Side-chain recognition between a nanobody and PemK

The target is the bacterial growth inhibitor PemK: MGSCEVWDVVRLPFPYTNRPVHQYRPALVLAINNGTGSPRLLWVLMVTSAENRGWPGDVEIADLAGVGLPVASVVRSAKIATVEMDMAERIGRLAMPDRRRVIDAVRDRLSVAGICND

The starting binder is a nanobody of 121 residues: QVQLQESGGGLVQPGGSLRLSCAASGFTFGISIMSWVRQAPGEGREWVSSIFSQIGLTWYADSVKGRFTIARDNVKNTLYLLMDSLKSDDTAVYYCAKTVFLGGDERSQYWGQGTQVTVSS

Modelled complex:
């Protein structure tokens, strides 16, 4: 079964092209477009090595074993991307305590107040 | 065609409670956020609350924090606004809105027709 779920950690071809790639980057699934038609779409936050930390909204992953990552990593809440589900391969799932911190980071960075402005 | 229909408004005394509903129908491509927006007579629209239900993310305007709760029933495709401790300043037409994100900076917005909430002693 090749489907993904919200809170899955996936690997994606870098930098999200249709071309064959030999490099992949991890990402956290935030949302899935459940509409009909193809392709199905994902909203993802990019994940990177903790050595690259320092962006506002970076969230360090406490449970690395559950997410299938070999090195200390951060979820970068400032980098939301839309990708096709077919390009994603599930490698793990974010633990509940880490989900809470990601939710708080996304809340702080994603502005929805402008929705009501004409 | 997306249609949004609000209900549950009415007349209530200060300190009272109401629950607004927004029935959503129709199909959209993209990932969406749903919101409540209100407009008092002679004033501009004021954002009240939004929900991104897939990760349980909610936002509230400072004027309603602690008093209002936004919720969504994905099975019924219905958005709710639970309003407690109502004040006269909450009197307004309340609109349901759906914002669909299409990629990049592109988005579409859909609006309901509104439901009147009147808080009066």
């Amino acid at each position: 079964m090749g489907s993904c779920e919200v809170w899955d950690v996936v690997r994606l071809p870098f930098p999200y092209t249709n071309r064959p790639v030999h490099q992949y980057r991890p990402a956290l699934v935030l949302a899935i477009n459940n509409g009909t038609g193809s392709p199905r779409l994902l909203w993802v936050l990019m994940v990177t090595s903790a050595e690259n930390r320092g962006w506002p909204g970076d969230v360090e992953i406490a449970d690395l074993a559950g997410v299938g990552l070999p090195v200390a990593s951060v979820v970068r809440s400032a980098k939301i991307a839309t990708v096709e589900m077919d390009m994603a391969e599930r490698i793990g799932r974010l633990a509940m305590p880490d989900r809470r911190r990601v939710i708080d980071a996304v809340r702080d960075r994603l502005s929805v107040a402008g929705i009501c402005n004409d | 065609q997306v249609q949004l229909q609000e209900s549950g408004g009415g007349l209530v005394q200060p300190g009272g409670s109401l629950r607004l509903s927004c029935a959503a129908s129709g199909f959209t491509f993209g990932i969406s956020i749903m919101s409540w927006v209100r407009q008092a007579p002679g004033e501009g629209r004021e954002w009240v609350s939004s929900i991104f239900s897939q990760i349980g993310l909610t936002w509230y305007a400072d004027s309603v924090k602690g008093r209002f709760t936004i919720a969504r029933d994905n099975v019924k495709n219905t958005l709710y606004l639970l309003m407690d401790s109502l004040k006269s300043d909450d009197t307004a037409v309340y609109y349901c809105a759906k914002t669909v994100f299409l990629g990049g900076d592109e988005r579409s917005q859909y609006w309901g027709q509104g439901t009147q909430v009147t808080v009066s002693s």

The site on PemK includes strand residues Trp7, Leu30 to Asn33 and Trp43, a helix bearing Ile103, Val106, Arg107 and Leu110, and the following loop from Ser111 to Cys116. At the start, the binder's CDR1 and CDR2 loops cover the strands, CDR2 also meets the helix, and framework residues lie against the target loop. Numbering is sequential along each chain and follows no antibody scheme. All structures and effects on binding are a prediction model's estimates, not measurements.

In this model, F52I appears to leave the binder worse at binding the target. Phe52 in CDR2 rests against target Ala31 and Trp43, whereas the mutant has no reliable placement. A branched aliphatic chain may be a poor substitute for a flat ring beside tryptophan. The start remains the running best.

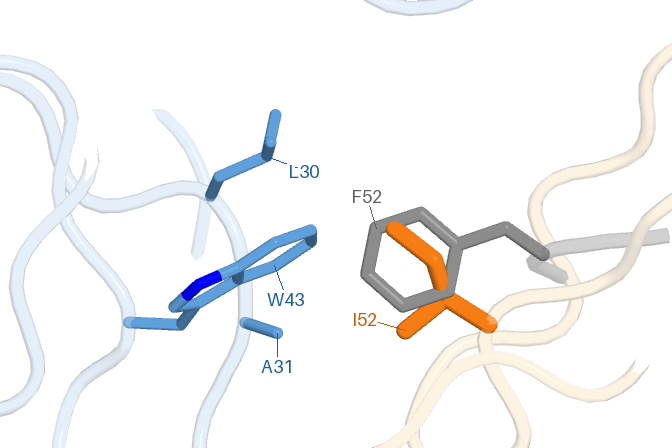
F52I near target Leu30, Ala31 and Trp43, with the old side chain gray, the new one orange and target residues blue. Here and below, any dashes link polar atoms that lie close in one sampled model; the text follows the consensus of the predictions, so the two can differ.

Versus the running best, the I55V mutant is predicted to be a far stronger binder. Ile55 in CDR2 touches target Trp7 and Leu30, while valine, one carbon smaller, touches Val6 and Trp7. Binder Gln54 loses its contact with target Ala31 and its hydrogen bond to the Ile32 backbone. In exchange, binder Ser53 hydrogen-bonds to the target Leu30 backbone, the backbone of binder Phe29 bonds to target Asn33, and binder Thr28 meets target Pro39. The smaller side chain seems to let both loops settle differently. This swap is carried forward.

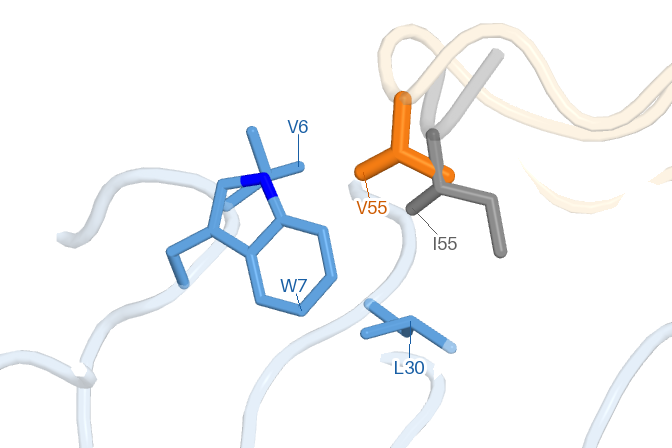
I55V beside target Val6, Trp7 and Leu30.

The computed affinity conferred by S53V falls far behind that of the running best. Ser53 in CDR2 lies against target Ala31 and bonds to the Leu30 backbone. The mutant cannot be docked with confidence, but valine's branched side chain plausibly crowds this close approach to the strand.

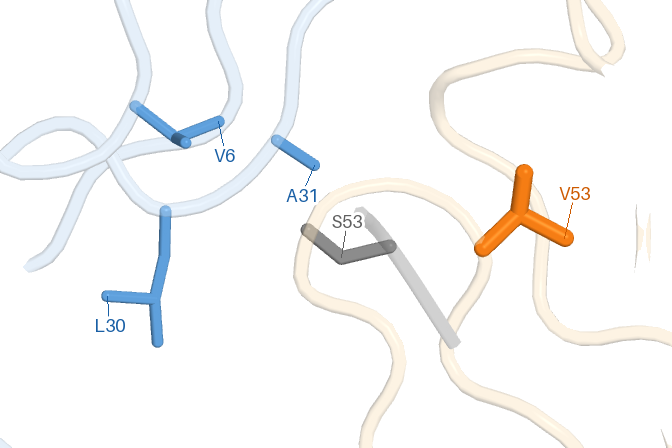
S53V, laid onto the earlier design's pose, with target Val6, Leu30 and Ala31.

Introduce L57Y and what you get is a steep decline in predicted binding. Leu57 in CDR2 fits against Ile103, Val106 and Arg107 of the target helix. Tyrosine is longer, more rigid and polar at its tip, so it may not fit there, although the mutant's structure is too uncertain to tell.

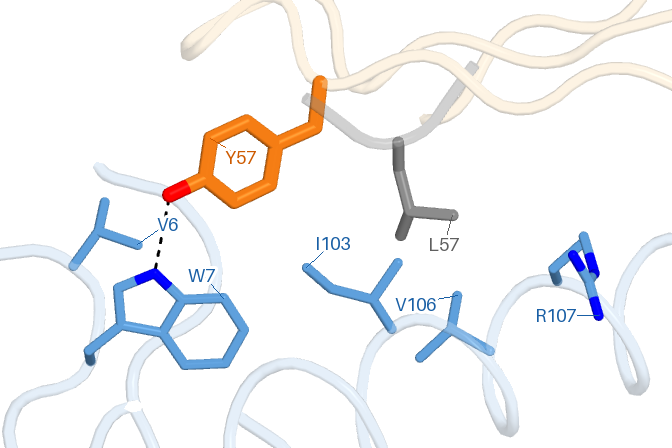
L57Y with target Ile103, Val106 and Arg107.

Given G104P+Q109H, the model would expect improved binding. Both swaps are in CDR3, where position 104 makes no lasting target contact as either residue. Binder His109 still packs against target Ile115 but lacks the glutamine's hydrogen bond to its backbone. Binder Ile33, Trp47 and Gln54 gain contacts with target Leu110, Ala113 and Val6 respectively, while binder Leu57 leaves target Val106. Proline may stiffen the loop, but neither swap can be credited alone. Both join the running best.

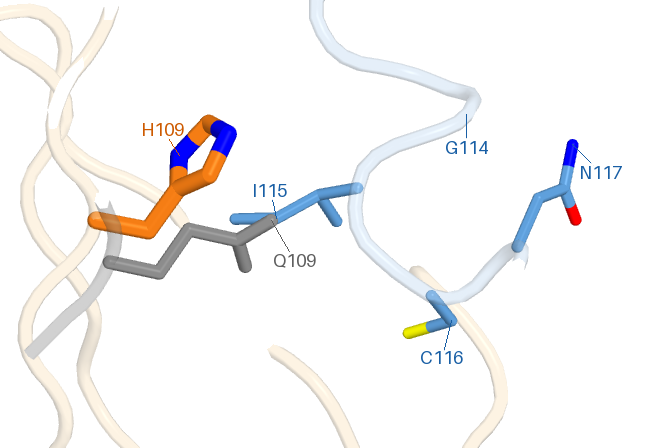
Q109H beside target Gly114, Ile115, Cys116 and Asn117.

In this model, F101I appears to leave binding about where it was. Phe101 in CDR3 leans on target Leu110, while isoleucine only grazes Trp43, Ile80, Thr82 and Leu110. Binder Leu57 regains target Val106, which may offset the looser fit. The running best keeps phenylalanine.

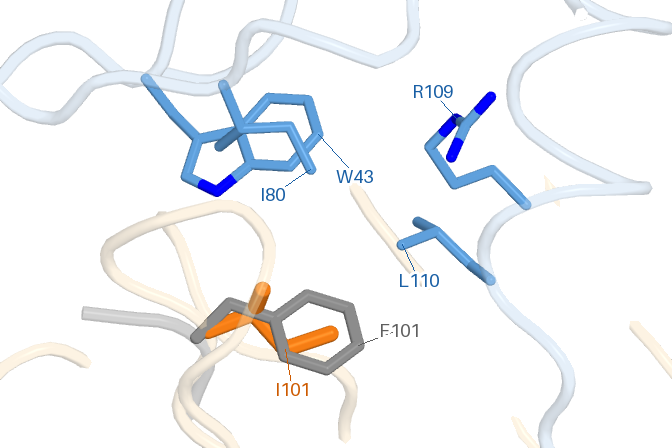
F101I among target Trp43, Ile80, Arg109 and Leu110.

Against the running best, the R107Y mutant is modelled as much the weaker binder. The binder's Arg107, in CDR3, hydrogen-bonds to the backbone of target Arg109 and Ser111, whereas tyrosine merely brushes Ala113. Binder Trp47 loses target Ala113, and binder Trp59 loses target Ser111 and its bond to the target Arg107 backbone. Arginine's several donor groups probably suit the carbonyls at the helix end as a single hydroxyl cannot.

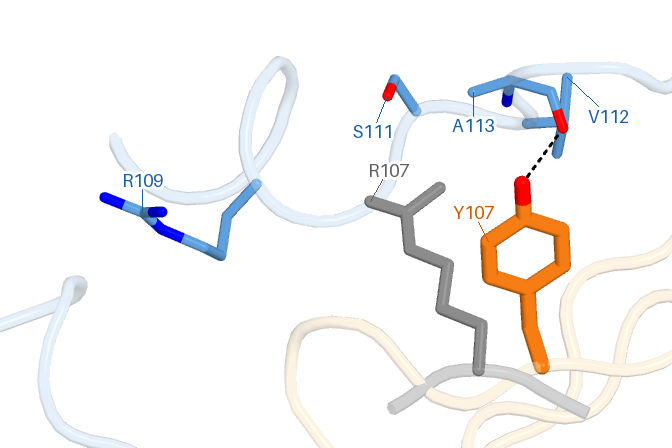
Binder R107Y with target Arg109, Ser111, Val112 and Ala113.

The predicted affinity of R107A+H109R trails that of the running best by a wide margin. In CDR3, alanine gives up the bonds to the target backbone, and the new arginine only skims target Gly114 and Ile115. Binder Trp59 again loses its hydrogen bond, and binder Phe52 and Gln54 part from target Leu110 and Val6 respectively. An arginine two positions along apparently cannot stand in, though either swap may contribute to the loss.

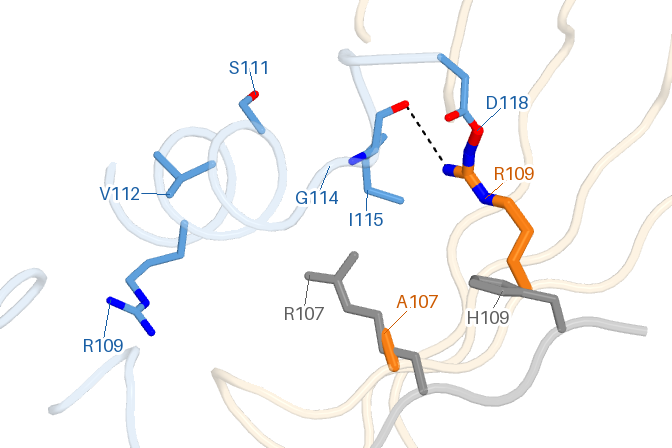
Binder R107A+H109R with target Arg109, Ser111, Gly114 and Ile115.

Introduce T58W and modelled binding drops sharply. Thr58 in CDR2 bonds to target Arg107 through its backbone, which tryptophan could in principle also do. The mutant has no dependable pose, and the contacts do not explain the loss.

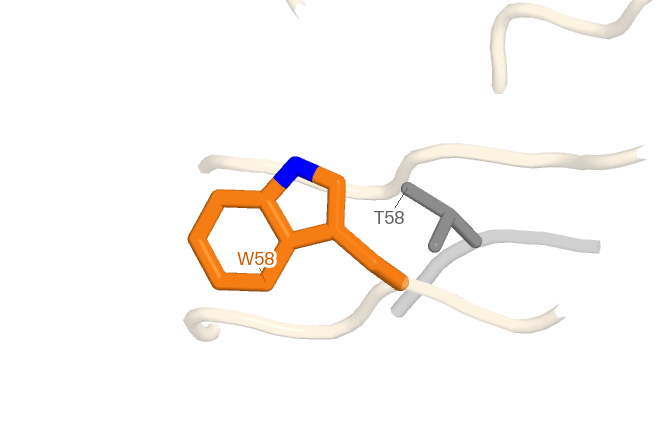
T58W, with no target residue close enough to be drawn.

Given Q54L+L57T, the model would expect greatly diminished binding. In CDR2 of the running best, Gln54 touches target Val6, and Leu57 touches target Ile103 and Arg107. The mutant's placement is uncertain. Threonine offers the helix less nonpolar surface and leucine removes a polar amide, but their effects cannot be separated.

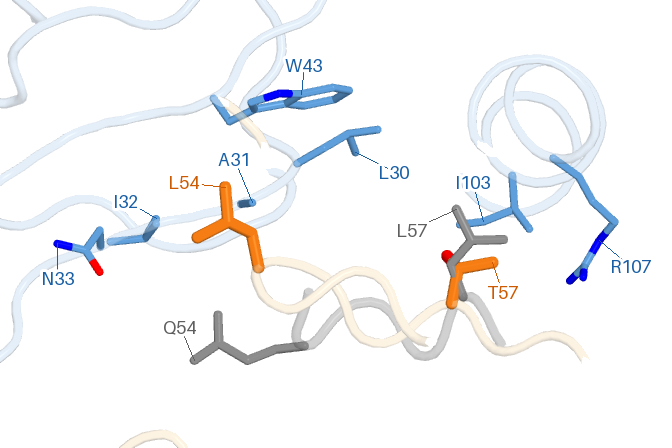
Q54L+L57T, laid onto the earlier design's pose, with target Leu30 to Asn33, Ile103 and Arg107.

In this model, S53G appears to make the binder neither clearly better nor worse. Glycine forfeits serine's hydrogen bond and scarcely reaches target Leu30 and Ala31. Binder Val37 gains target Ile115, while binder Leu57 loses target Ile103. Together with the valine mutant, this suggests that small size matters more here than the bond. Serine is retained.

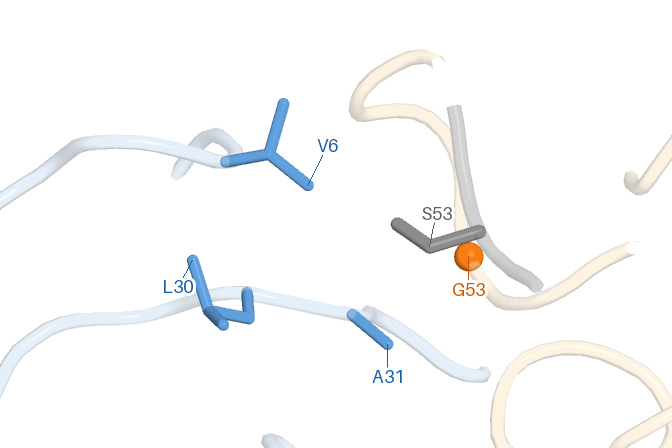
S53G beside target Val6, Leu30 and Ala31.

Versus the running best, the S50F+F101M mutant is expected to bind far more weakly. Ser50 in CDR2 lightly touches target Val112, and Phe101 in CDR3 rests on target Leu110. No trustworthy complex emerges for the mutant. Since position 101 tolerates isoleucine, crowding by the new ring at 50 is a reasonable but untested explanation.

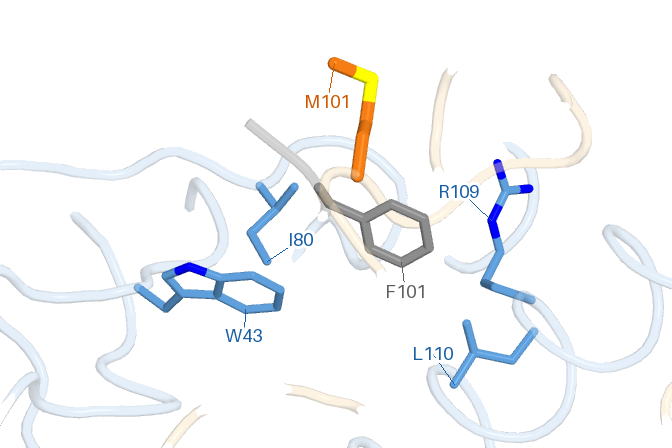
F101M among target Trp43, Ile80, Arg109 and Leu110.

The affinity computed for Q54F lies far below that of the running best. Glutamine at this CDR2 position contacts target Val6, whereas phenylalanine lies on Ala31 and Ile32. Added hydrophobic bulk does not appear to help, and the contacts alone do not account for so large a loss.

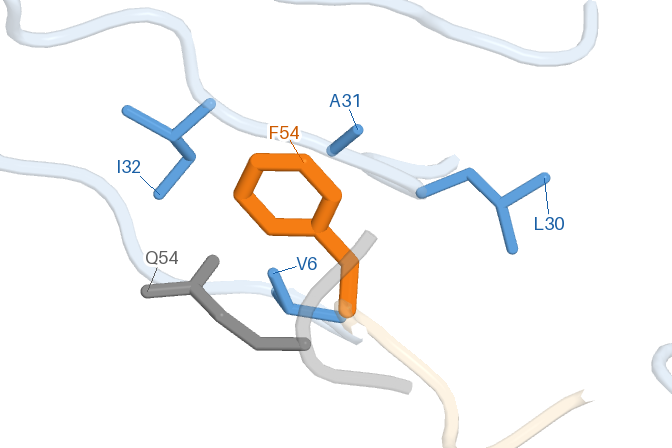
Q54F with target Val6, Leu30, Ala31 and Ile32.

Introduce T28L and there is no real shift in predicted binding. Thr28 in CDR1 makes glancing contact with target Asn33 and Leu41, while leucine packs against both and against Pro39. The extra packing seems to count for little, and the swap is not kept.

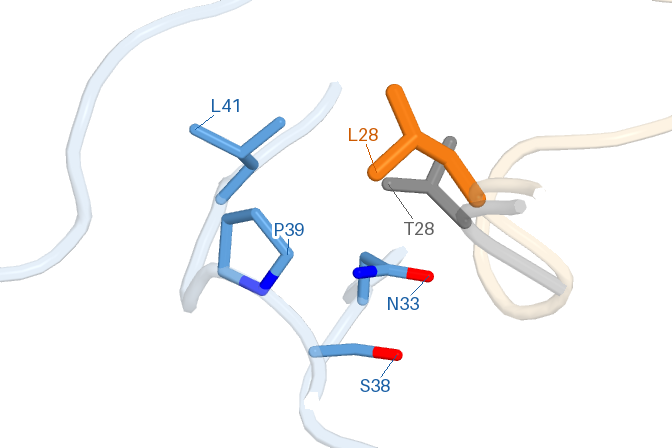
T28L near target Asn33, Ser38, Pro39 and Leu41.

Given S32E+R107P, the model would expect much poorer binding. Position 32 in CDR1 has no persistent target contact before or after. Proline in CDR3 cannot donate arginine's hydrogen bonds to target Arg109 and Ser111. Binder Trp47 moves from target Ala113 to Val112, binder Val37 gains target Ile115, and binder Trp59 loses target Ser111. The result agrees with the other replacements of this arginine, though glutamate may share responsibility.

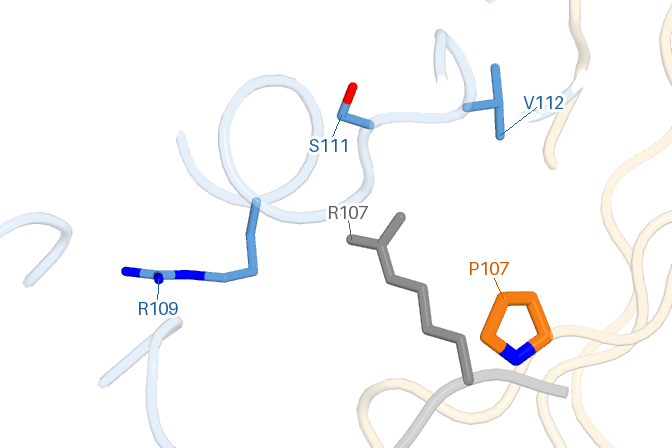
Binder R107P with target Arg109, Ser111 and Val112.

In this model, S35G appears to leave the binder far worse at binding the target. Ser35 in CDR1 just reaches target Val112, and glycine just reaches Cys116, but the binder shifts position. Binder Ile33 gains target Trp43, while binder Phe52 and Thr99 lose target Leu110 and Val112 respectively, and binder Arg107 loses its bond to target Arg109. Serine may therefore support the shape of the binding face.

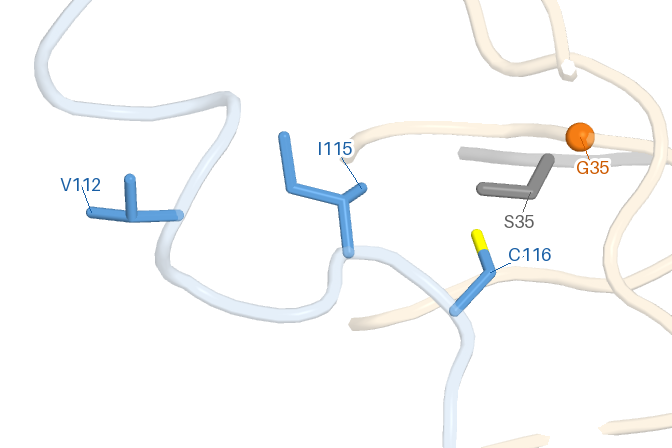
S35G near target Val112, Ile115 and Cys116.

The best design overall carries I55V+G104P+Q109H, has a confidently modelled interface, and is predicted to bind far better than the start: QVQLQESGGGLVQPGGSLRLSCAASGFTFGISIMSWVRQAPGEGREWVSSIFSQVGLTWYADSVKGRFTIARDNVKNTLYLLMDSLKSDDTAVYYCAKTVFLGPDERSHYWGQGTQVTVSS

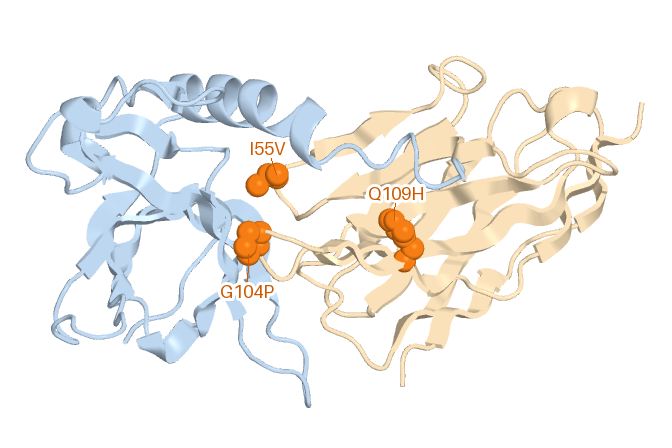
The final complex, with the target pale blue, the binder pale orange and side chains that differ from the start as orange spheres.

The predictions favor a closely fitted, largely nonpolar face on the binder. Ile31 and an aromatic Phe52 cover target Ala31 and Trp43, a compact Val55 meets target Val6 and Trp7, and Leu57 and Trp59 lie along the target helix. Framework Val37, Arg45, Trp47 and Trp111 cover the target loop, and CDR3 does better with Pro104 and His109 as a pair. Polar recognition is directed largely at the target backbone, notably by binder Arg107 at the end of the helix.

They also favor keeping binder position 53 small and retaining Ser35, despite its slight contact. Leucine at 28 and isoleucine at 101 are tolerated without benefit. The swaps to avoid, by these predictions, are those that remove binder Arg107 or put large aromatic side chains at CDR2 positions 54, 57, 58 and possibly 50.